The target is a DUF4248 domain-containing protein from Parabacteroides.

Target sequence: MKIQTYSTKELAMMYFDSEPSSSTRQLKSWIERNKELKIKLIANGYSNRQRIWTPKQVELLFHYLGEP

Starting nanobody, numbered sequentially along the chain: ELQLVESGGGLVQAGGSLTVSCAASGSTDDIKSMGWSRQAPGKERELVAEIRRGGRTNYADTVKGRFTISRDNAKNTLYLQMNSLKPEDTAMYYCAAKVLGLTSPDKPEYWGQGTQVTVSG

Folding the sequences together gives this model.
């Protein structure tokens, strides 16, 4: 998977085989449950309501959750 | 906790087809990926196929084009369709799952007991 800018919806739908809103909820749930990931994401500007992910945030996500 | 139970193994003639299944129960919301590994007598266990929760698949070179992994999310059931079977495919087939909550994303954490596939002829 390419490290690049993605929308929250794009990432959620890559990780989950569900409708967009359900996939987004599941992705947010996984982030909340991985405390180390959440801490590092917040340090890199993450907010729970963000729509666009930076390449650094995407790199962190793929490192902790694995590639979609 | 997560439980994995395989079924559908059996005896099949070379060139034939077989589907094995793996039913998942328990904490299935935490599953990141599921996969099949196999172990033949005297050999090390090897990854056969993996499917990520979002649908992305990966196959061992030895089975590409012959085997298809799929998942039914409503039933929490993993399948492996095996076509054009060869005697070399004879092995115990194990279902495995990787789950959320580990610091290492690359290691399966749950394994089934296995189902035997025997290809004759």
């Amino acid at each position: 998977m390419k490290i690049q800018t993605y929308s929250t919806k794009e990432l959620a739908m890559m990780y989950f085989d569900s409708e967009p809103s359900s996939s987004t909820r599941q992705l947010k749930s996984w982030i909340e449950r991985n405390k180390e990931l959440k801490i590092k994401l917040i340090a890199n500007g993450y907010s729970n309501r963000q729509r666009i992910w930076t390449p650094k945030q995407v790199e962190l996500l793929f490192h902790y959750l694995g590639e979609p | 906790e997560l439980q994995l139970v395989e079924s559908g193994g059996g005896l099949v003639q070379a060139g034939g087809s077989l589907t094995v299944s793996c039913a998942a129960s328990g904490s299935t919301d935490d599953i990141k990926s599921m996969g099949w590994s196999r172990q033949a007598p005297g050999k090390e266990r090897e990854l056969v196929a993996e499917i990520r929760r979002g649908g992305r698949t990966n196959y061992a070179d030895t089975v590409k084009g012959r085997f298809t992994i799929s998942r039914d999310n409503a039933k929490n059931t993993l399948y492996l369709q095996m076509n054009s079977l060869k005697p070399e495919d004879t092995a115990m087939y194990y279902c495995a799952a990787k789950v959320l909550g580990l610091t290492s994303p690359d290691k399966p954490e749950y394994w089934g007991q296995g189902t035997q596939v025997t290809v004759s002829g």

All structures and binding effects are computed rather than measured, and may be mistaken.

Round 1 mutates nanobody arginine 52 to lysine, in CDR2, and predicted binding goes up. Lys52 keeps the hydrogen bond to the backbone of target Glu67 and the contact with target Pro68, but no longer rests against Glu67. Elsewhere, binder Leu102 gains a backbone-to-backbone hydrogen bond with target Lys35 and binder Pro105 meets target His63, while binder Asn73 loses its bond to target Asp17. The benefit may therefore come from a resettling of the wider interface. This variant becomes the working design.

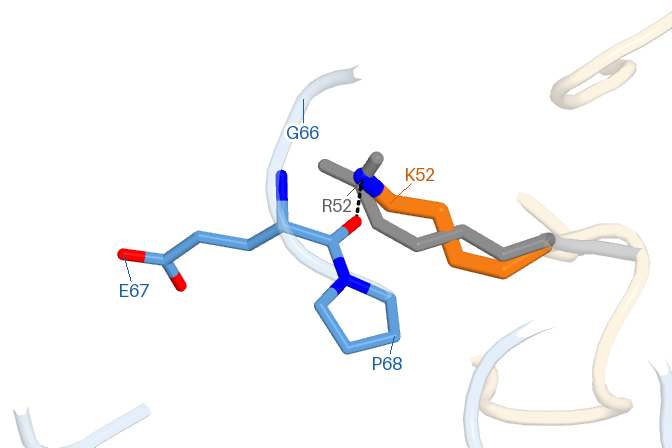
Arginine 52 (gray) to lysine (orange), with target Gly66, Glu67 and Pro68 in blue. The close-ups each come from a single predicted structure, whose polar contacts are dashed; the description keeps to bonds found in a majority of the models.

In round 2, mutating threonine 103 to valine and serine 104 to glycine, both in CDR3, is predicted to benefit binding relative to the working design. The old residues only graze target Asn34, with Ser104 also brushing target Glu36 and Tyr64. Val103 now lies against Glu36 and pairs with its backbone, while the Gly104 backbone hydrogen-bonds to Asn34. Glycine's flexibility may let the loop sit closer, but neither mutation can be credited alone. Both are carried forward.

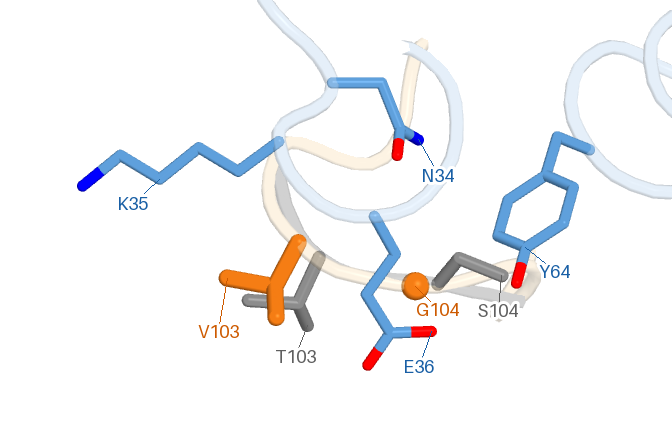
Threonine 103 to valine and serine 104 to glycine, with target Asn34, Lys35, Glu36 and Tyr64.

With arginine 56 to asparagine in round 3, modelled engagement of the target wanes sharply. Arg56, in CDR2, makes only glancing contact with target Met1 and Pro68, yet the variant cannot be placed reliably on the target. Pro68 ends the target chain shown, so a long, positive side chain may suit the negative terminus there. Arg56 stays.

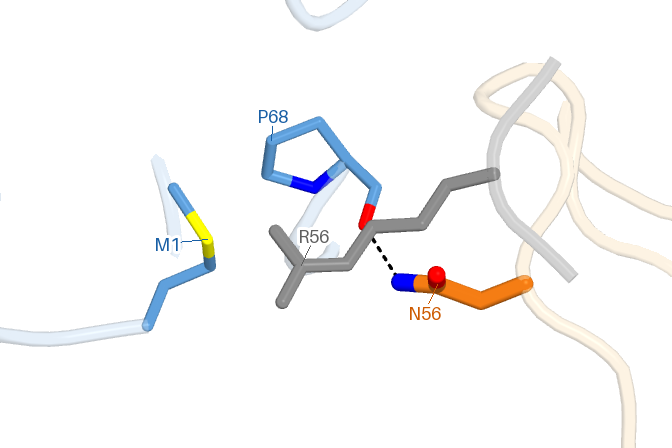
Arginine 56 to asparagine, with target Met1 and Pro68.

Round 4 combines valine 103 to leucine with proline 105 to methionine, giving, by the model's reckoning, a far weaker binder than the working design. Beforehand, Val103 engages target Glu36 and Pro105 nestles against target His63 and Tyr64; afterwards, the binding geometry is uncertain. Losing the rigid proline ring may loosen CDR3, although this round cannot separate the mutations. Neither is kept.

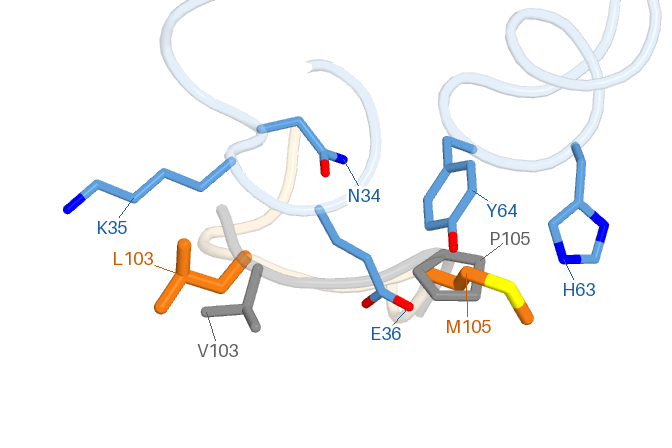
Valine 103 to leucine and proline 105 to methionine, with target Asn34 through Glu36, His63 and Tyr64.

Round 5 changes aspartate 29 to glycine, in CDR1, and predicted binding goes down. Both residues merely skim target Trp30, so the contacts do not explain the loss. Asp29 is retained.

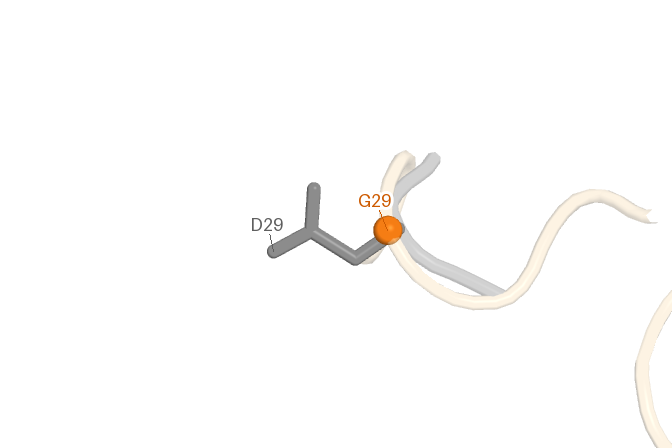
Aspartate 29 to glycine, with no target residue near enough to draw.

In round 6, glycine 54 to serine, in CDR2, is expected to be detrimental to binding. Ser54 preserves the backbone-to-backbone hydrogen bond with target Tyr15 and adds packing against that residue. The added contact does not pay off, perhaps because a side chain crowds this close approach or strains a backbone shape that glycine adopts easily. Gly54 stays.

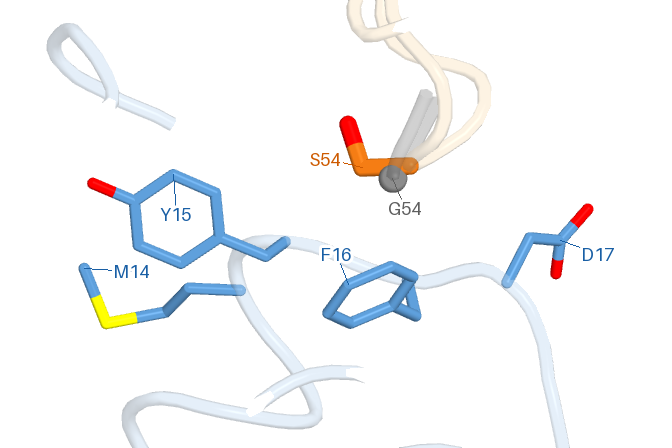
Glycine 54 to serine, with target Met14, Tyr15, Phe16 and Asp17.

With arginine 53 to lysine in round 7, computed engagement persists essentially unchanged. Either CDR2 side chain lies against target Phe16 and Trp30, consistent with aromatic rings accommodating a long chain with a positive tip. A salt bridge also appears between binder framework Arg71 and target Asp17, without a clear net gain. The working design keeps Arg53.

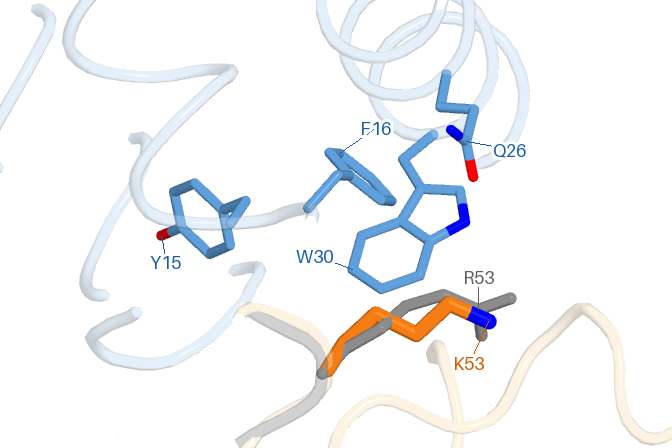
Arginine 53 to lysine, with target Tyr15, Phe16, Gln26 and Trp30.

Round 8 mutates glycine 54 to threonine, which the model rates a much weaker binder than the working design. Where glycine bonds to the backbone of target Tyr15, the variant has no dependable bound arrangement. Threonine branches next to the backbone, which plausibly worsens the crowding suspected with serine. The mutation is dropped.

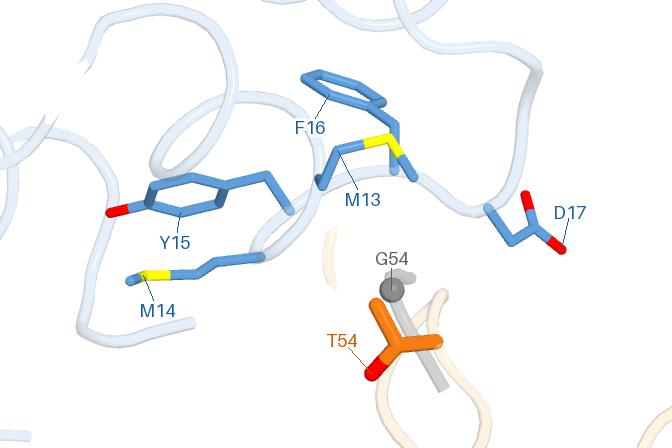
Glycine 54 to threonine, with target Met13 through Asp17.

Round 9 returns lysine 52 to arginine, and predicted binding falls. Arg52 still hydrogen-bonds to the backbone of target Glu67 but loses contact with target Pro68, and binder Val103 stops packing against target Glu36. In agreement with round 1, lysine's smaller tip seems to fit better, and Lys52 remains.

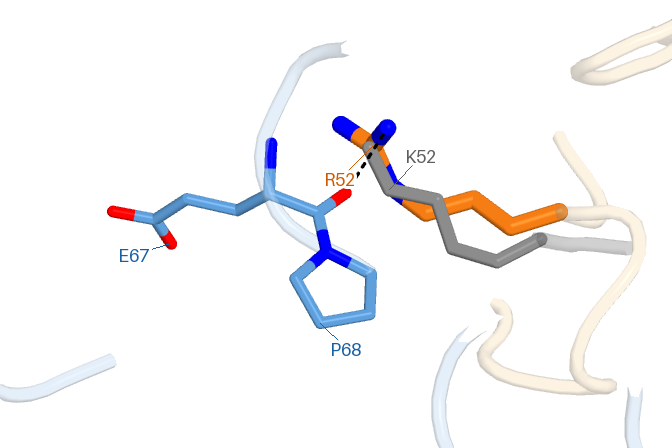
Lysine 52 to arginine, with target Glu67 and Pro68.

In round 10, arginine 53 to leucine is predicted to be strongly detrimental. Arginine's contacts with target Phe16 and Trp30 give way to a complex too uncertain to interpret. Since lysine is tolerated, hydrophobicity alone appears insufficient beside these rings, and reach or positive charge probably matters. Arg53 is kept.

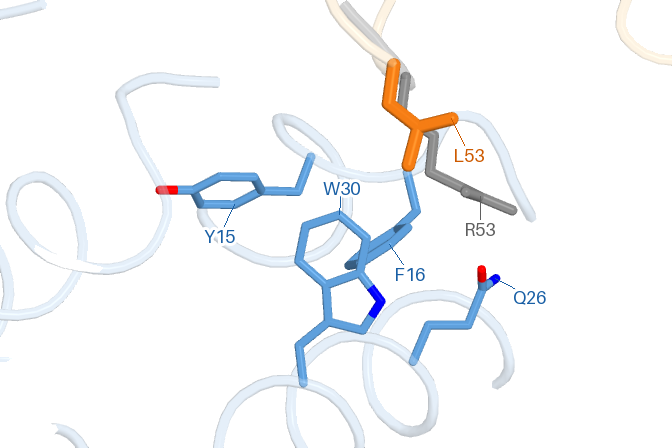
Arginine 53 to leucine, with target Tyr15, Phe16, Gln26 and Trp30.

With glycine 54 to glutamate in round 11, modelled engagement drops steeply. No trustworthy placement emerges, leaving the fate of the backbone bond to target Tyr15 unknown. Repulsion from nearby target Asp17 could contribute, but uncharged serine and threonine also lose ground, so limited room is the simpler inference. Gly54 is retained.

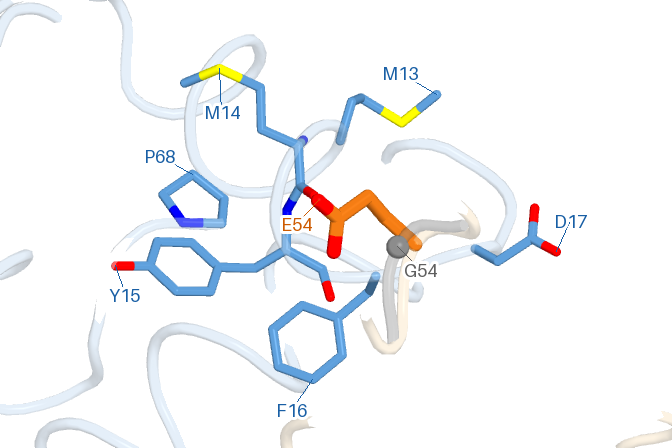
Glycine 54 to glutamate, overlaid on the earlier design's pose, with target Met13 through Asp17 and Pro68.

Round 12 mutates glycine 101 to serine, in CDR3, producing what the model reckons a stronger binder than the working design. Both residues make a backbone hydrogen bond to target Asn34, and binder Val103 loses its packing against target Glu36, so the contacts offer no reason for the gain. Serine may restrain the loop in a useful shape. Ser101 joins the working design.

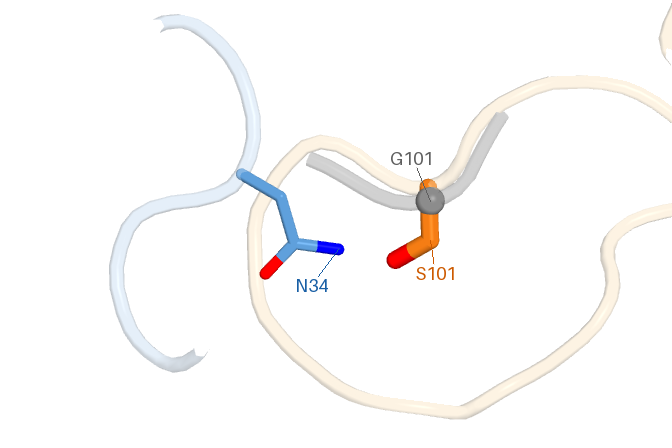
Glycine 101 to serine, with target Asn34.

Round 13 changes arginine 56 to tyrosine, and predicted binding goes down by a wide margin. In the current working design, Arg56 leans on target Met1 and hydrogen-bonds to the backbone of target Pro68. Tyr56 only brushes target Met14 and Pro68, and binder Val103 loses its backbone bond to target Glu36. Together with the asparagine result, this suggests that neither bulk nor polarity replaces arginine's reach and charge. Arg56 remains.

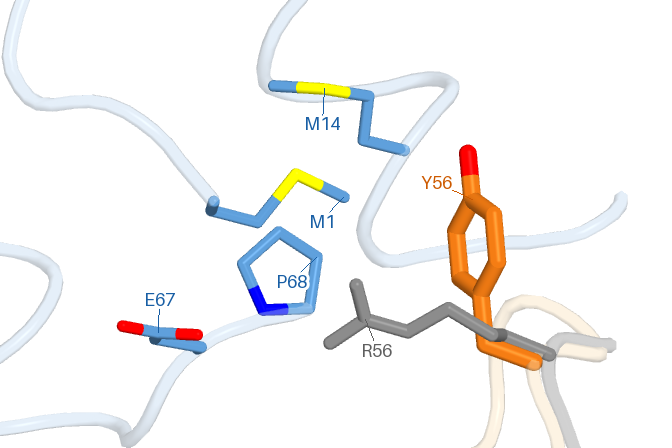
Arginine 56 to tyrosine, with target Met1, Met14, Glu67 and Pro68.

In round 14, lysine 107 to asparagine, in CDR3, is expected to benefit binding relative to the working design. Lys107 has marginal contact with target His63 and Gly66, and Asn107 makes no lasting contact with the target. No new interaction accounts for the improvement, which may be indirect. Asn107 is carried forward.

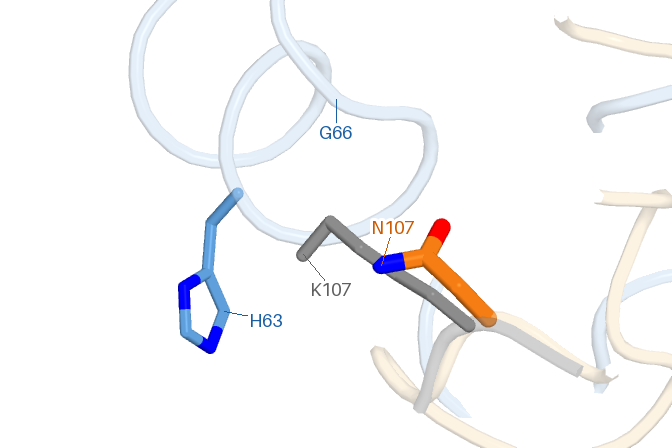
Lysine 107 to asparagine, with target His63 and Gly66.

With arginine 53 to serine in round 15, computed engagement wanes. Ser53 trades the packing against target Phe16 and Trp30 for a hydrogen bond to the backbone of target Tyr15. That bond may partly compensate, since the loss is milder than the earlier one with leucine, but a long, positive side chain still fares best. Arg53 stays.

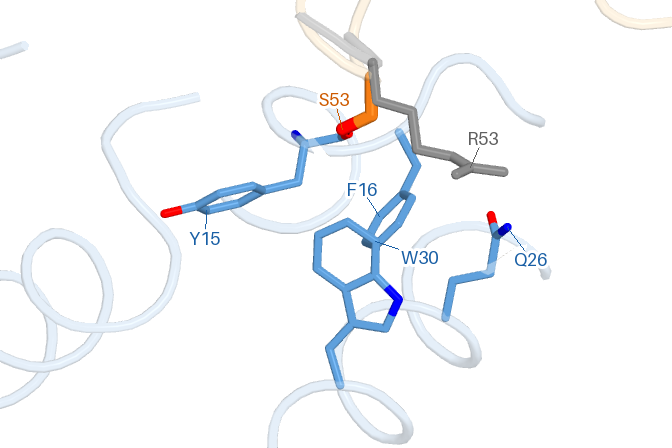
Arginine 53 to serine, with target Tyr15, Phe16, Gln26 and Trp30.

Round 16 mutates lysine 52 to isoleucine, yielding a weaker binder than the working design in the model's estimation. Ile52 still rests against target Pro68, but its hydrocarbon side chain cannot hydrogen-bond to the backbone of target Glu67. A new backbone hydrogen bond from binder Asp29 to target Trp30 apparently does not make up the difference. Lys52 is kept.

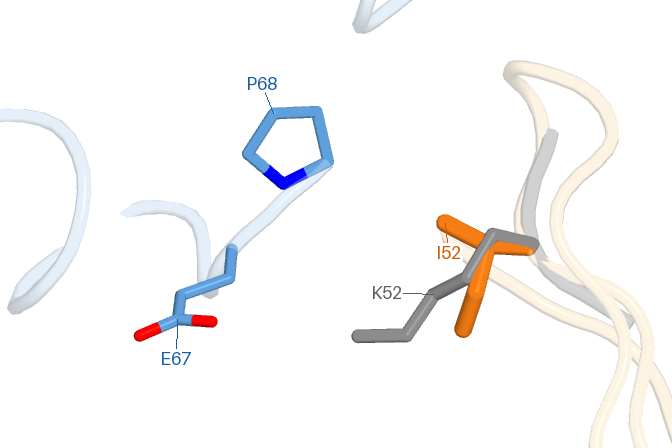
Lysine 52 to isoleucine, with target Glu67 and Pro68.

Round 17 makes valine 103 to leucine alone, and predicted binding stays about level. Leu103 retains the backbone pairing with target Glu36 and adds contact with target Lys35. This tolerance points to the proline mutation as the likelier cause of the loss in round 4, although the working design has since changed. Val103 is retained.

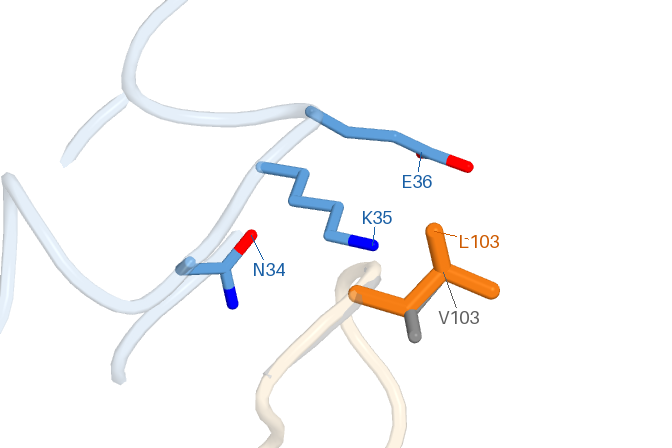
Valine 103 to leucine, with target Asn34, Lys35 and Glu36.

The best design overall is that of round 14, carrying Lys52, Ser101, Val103, Gly104 and Asn107. It is predicted to bind far better than the starting nanobody, and its interface is modelled with confidence.

Best design: ELQLVESGGGLVQAGGSLTVSCAASGSTDDIKSMGWSRQAPGKERELVAEIKRGGRTNYADTVKGRFTISRDNAKNTLYLQMNSLKPEDTAMYYCAAKVLSLVGPDNPEYWGQGTQVTVSG

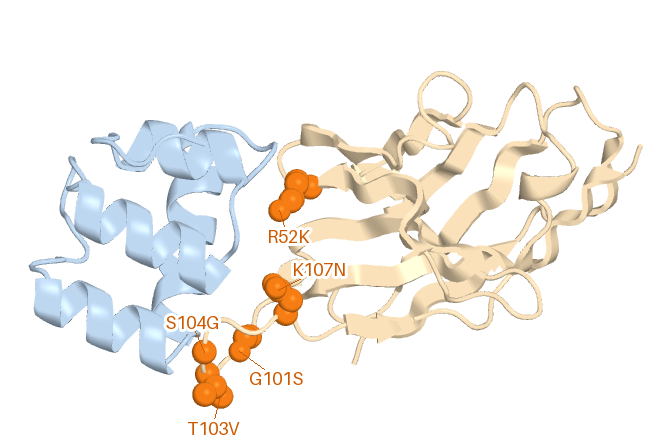
The whole final complex, with the target pale blue, the binder pale orange and side chains that differ from the start as orange spheres.

The predictions favor a binder that surrounds target Trp30 and Arg33 with complementary side chains. Binder Lys32, Arg53 and Leu100 cover Trp30, while binder Leu100 and Leu102 lie against Arg33. Salt bridges join binder Asp30 to target Arg33 and binder Arg71 to target Asp17. Of these binder positions only 53 is varied, so the others' importance rests on modelled contacts alone.

In CDR2, the predictions favor lysine at 52 for target Glu67 and Pro68, arginine or lysine at 53 for target Phe16 and Trp30, glycine at 54 beside target Tyr15, and arginine at 56 near the target's chain end. In CDR3, they favor backbone hydrogen bonds to target Asn34 through Glu36, with serine at 101, valine or leucine at 103 and glycine at 104. Proline at 105 covers target His63 and Tyr64, and asparagine is preferred to lysine at 107. The changes they argue against are uncharged replacements at binder positions 52, 53 or 56, a side chain at 54, glycine at 29 and, less certainly, loss of Pro105.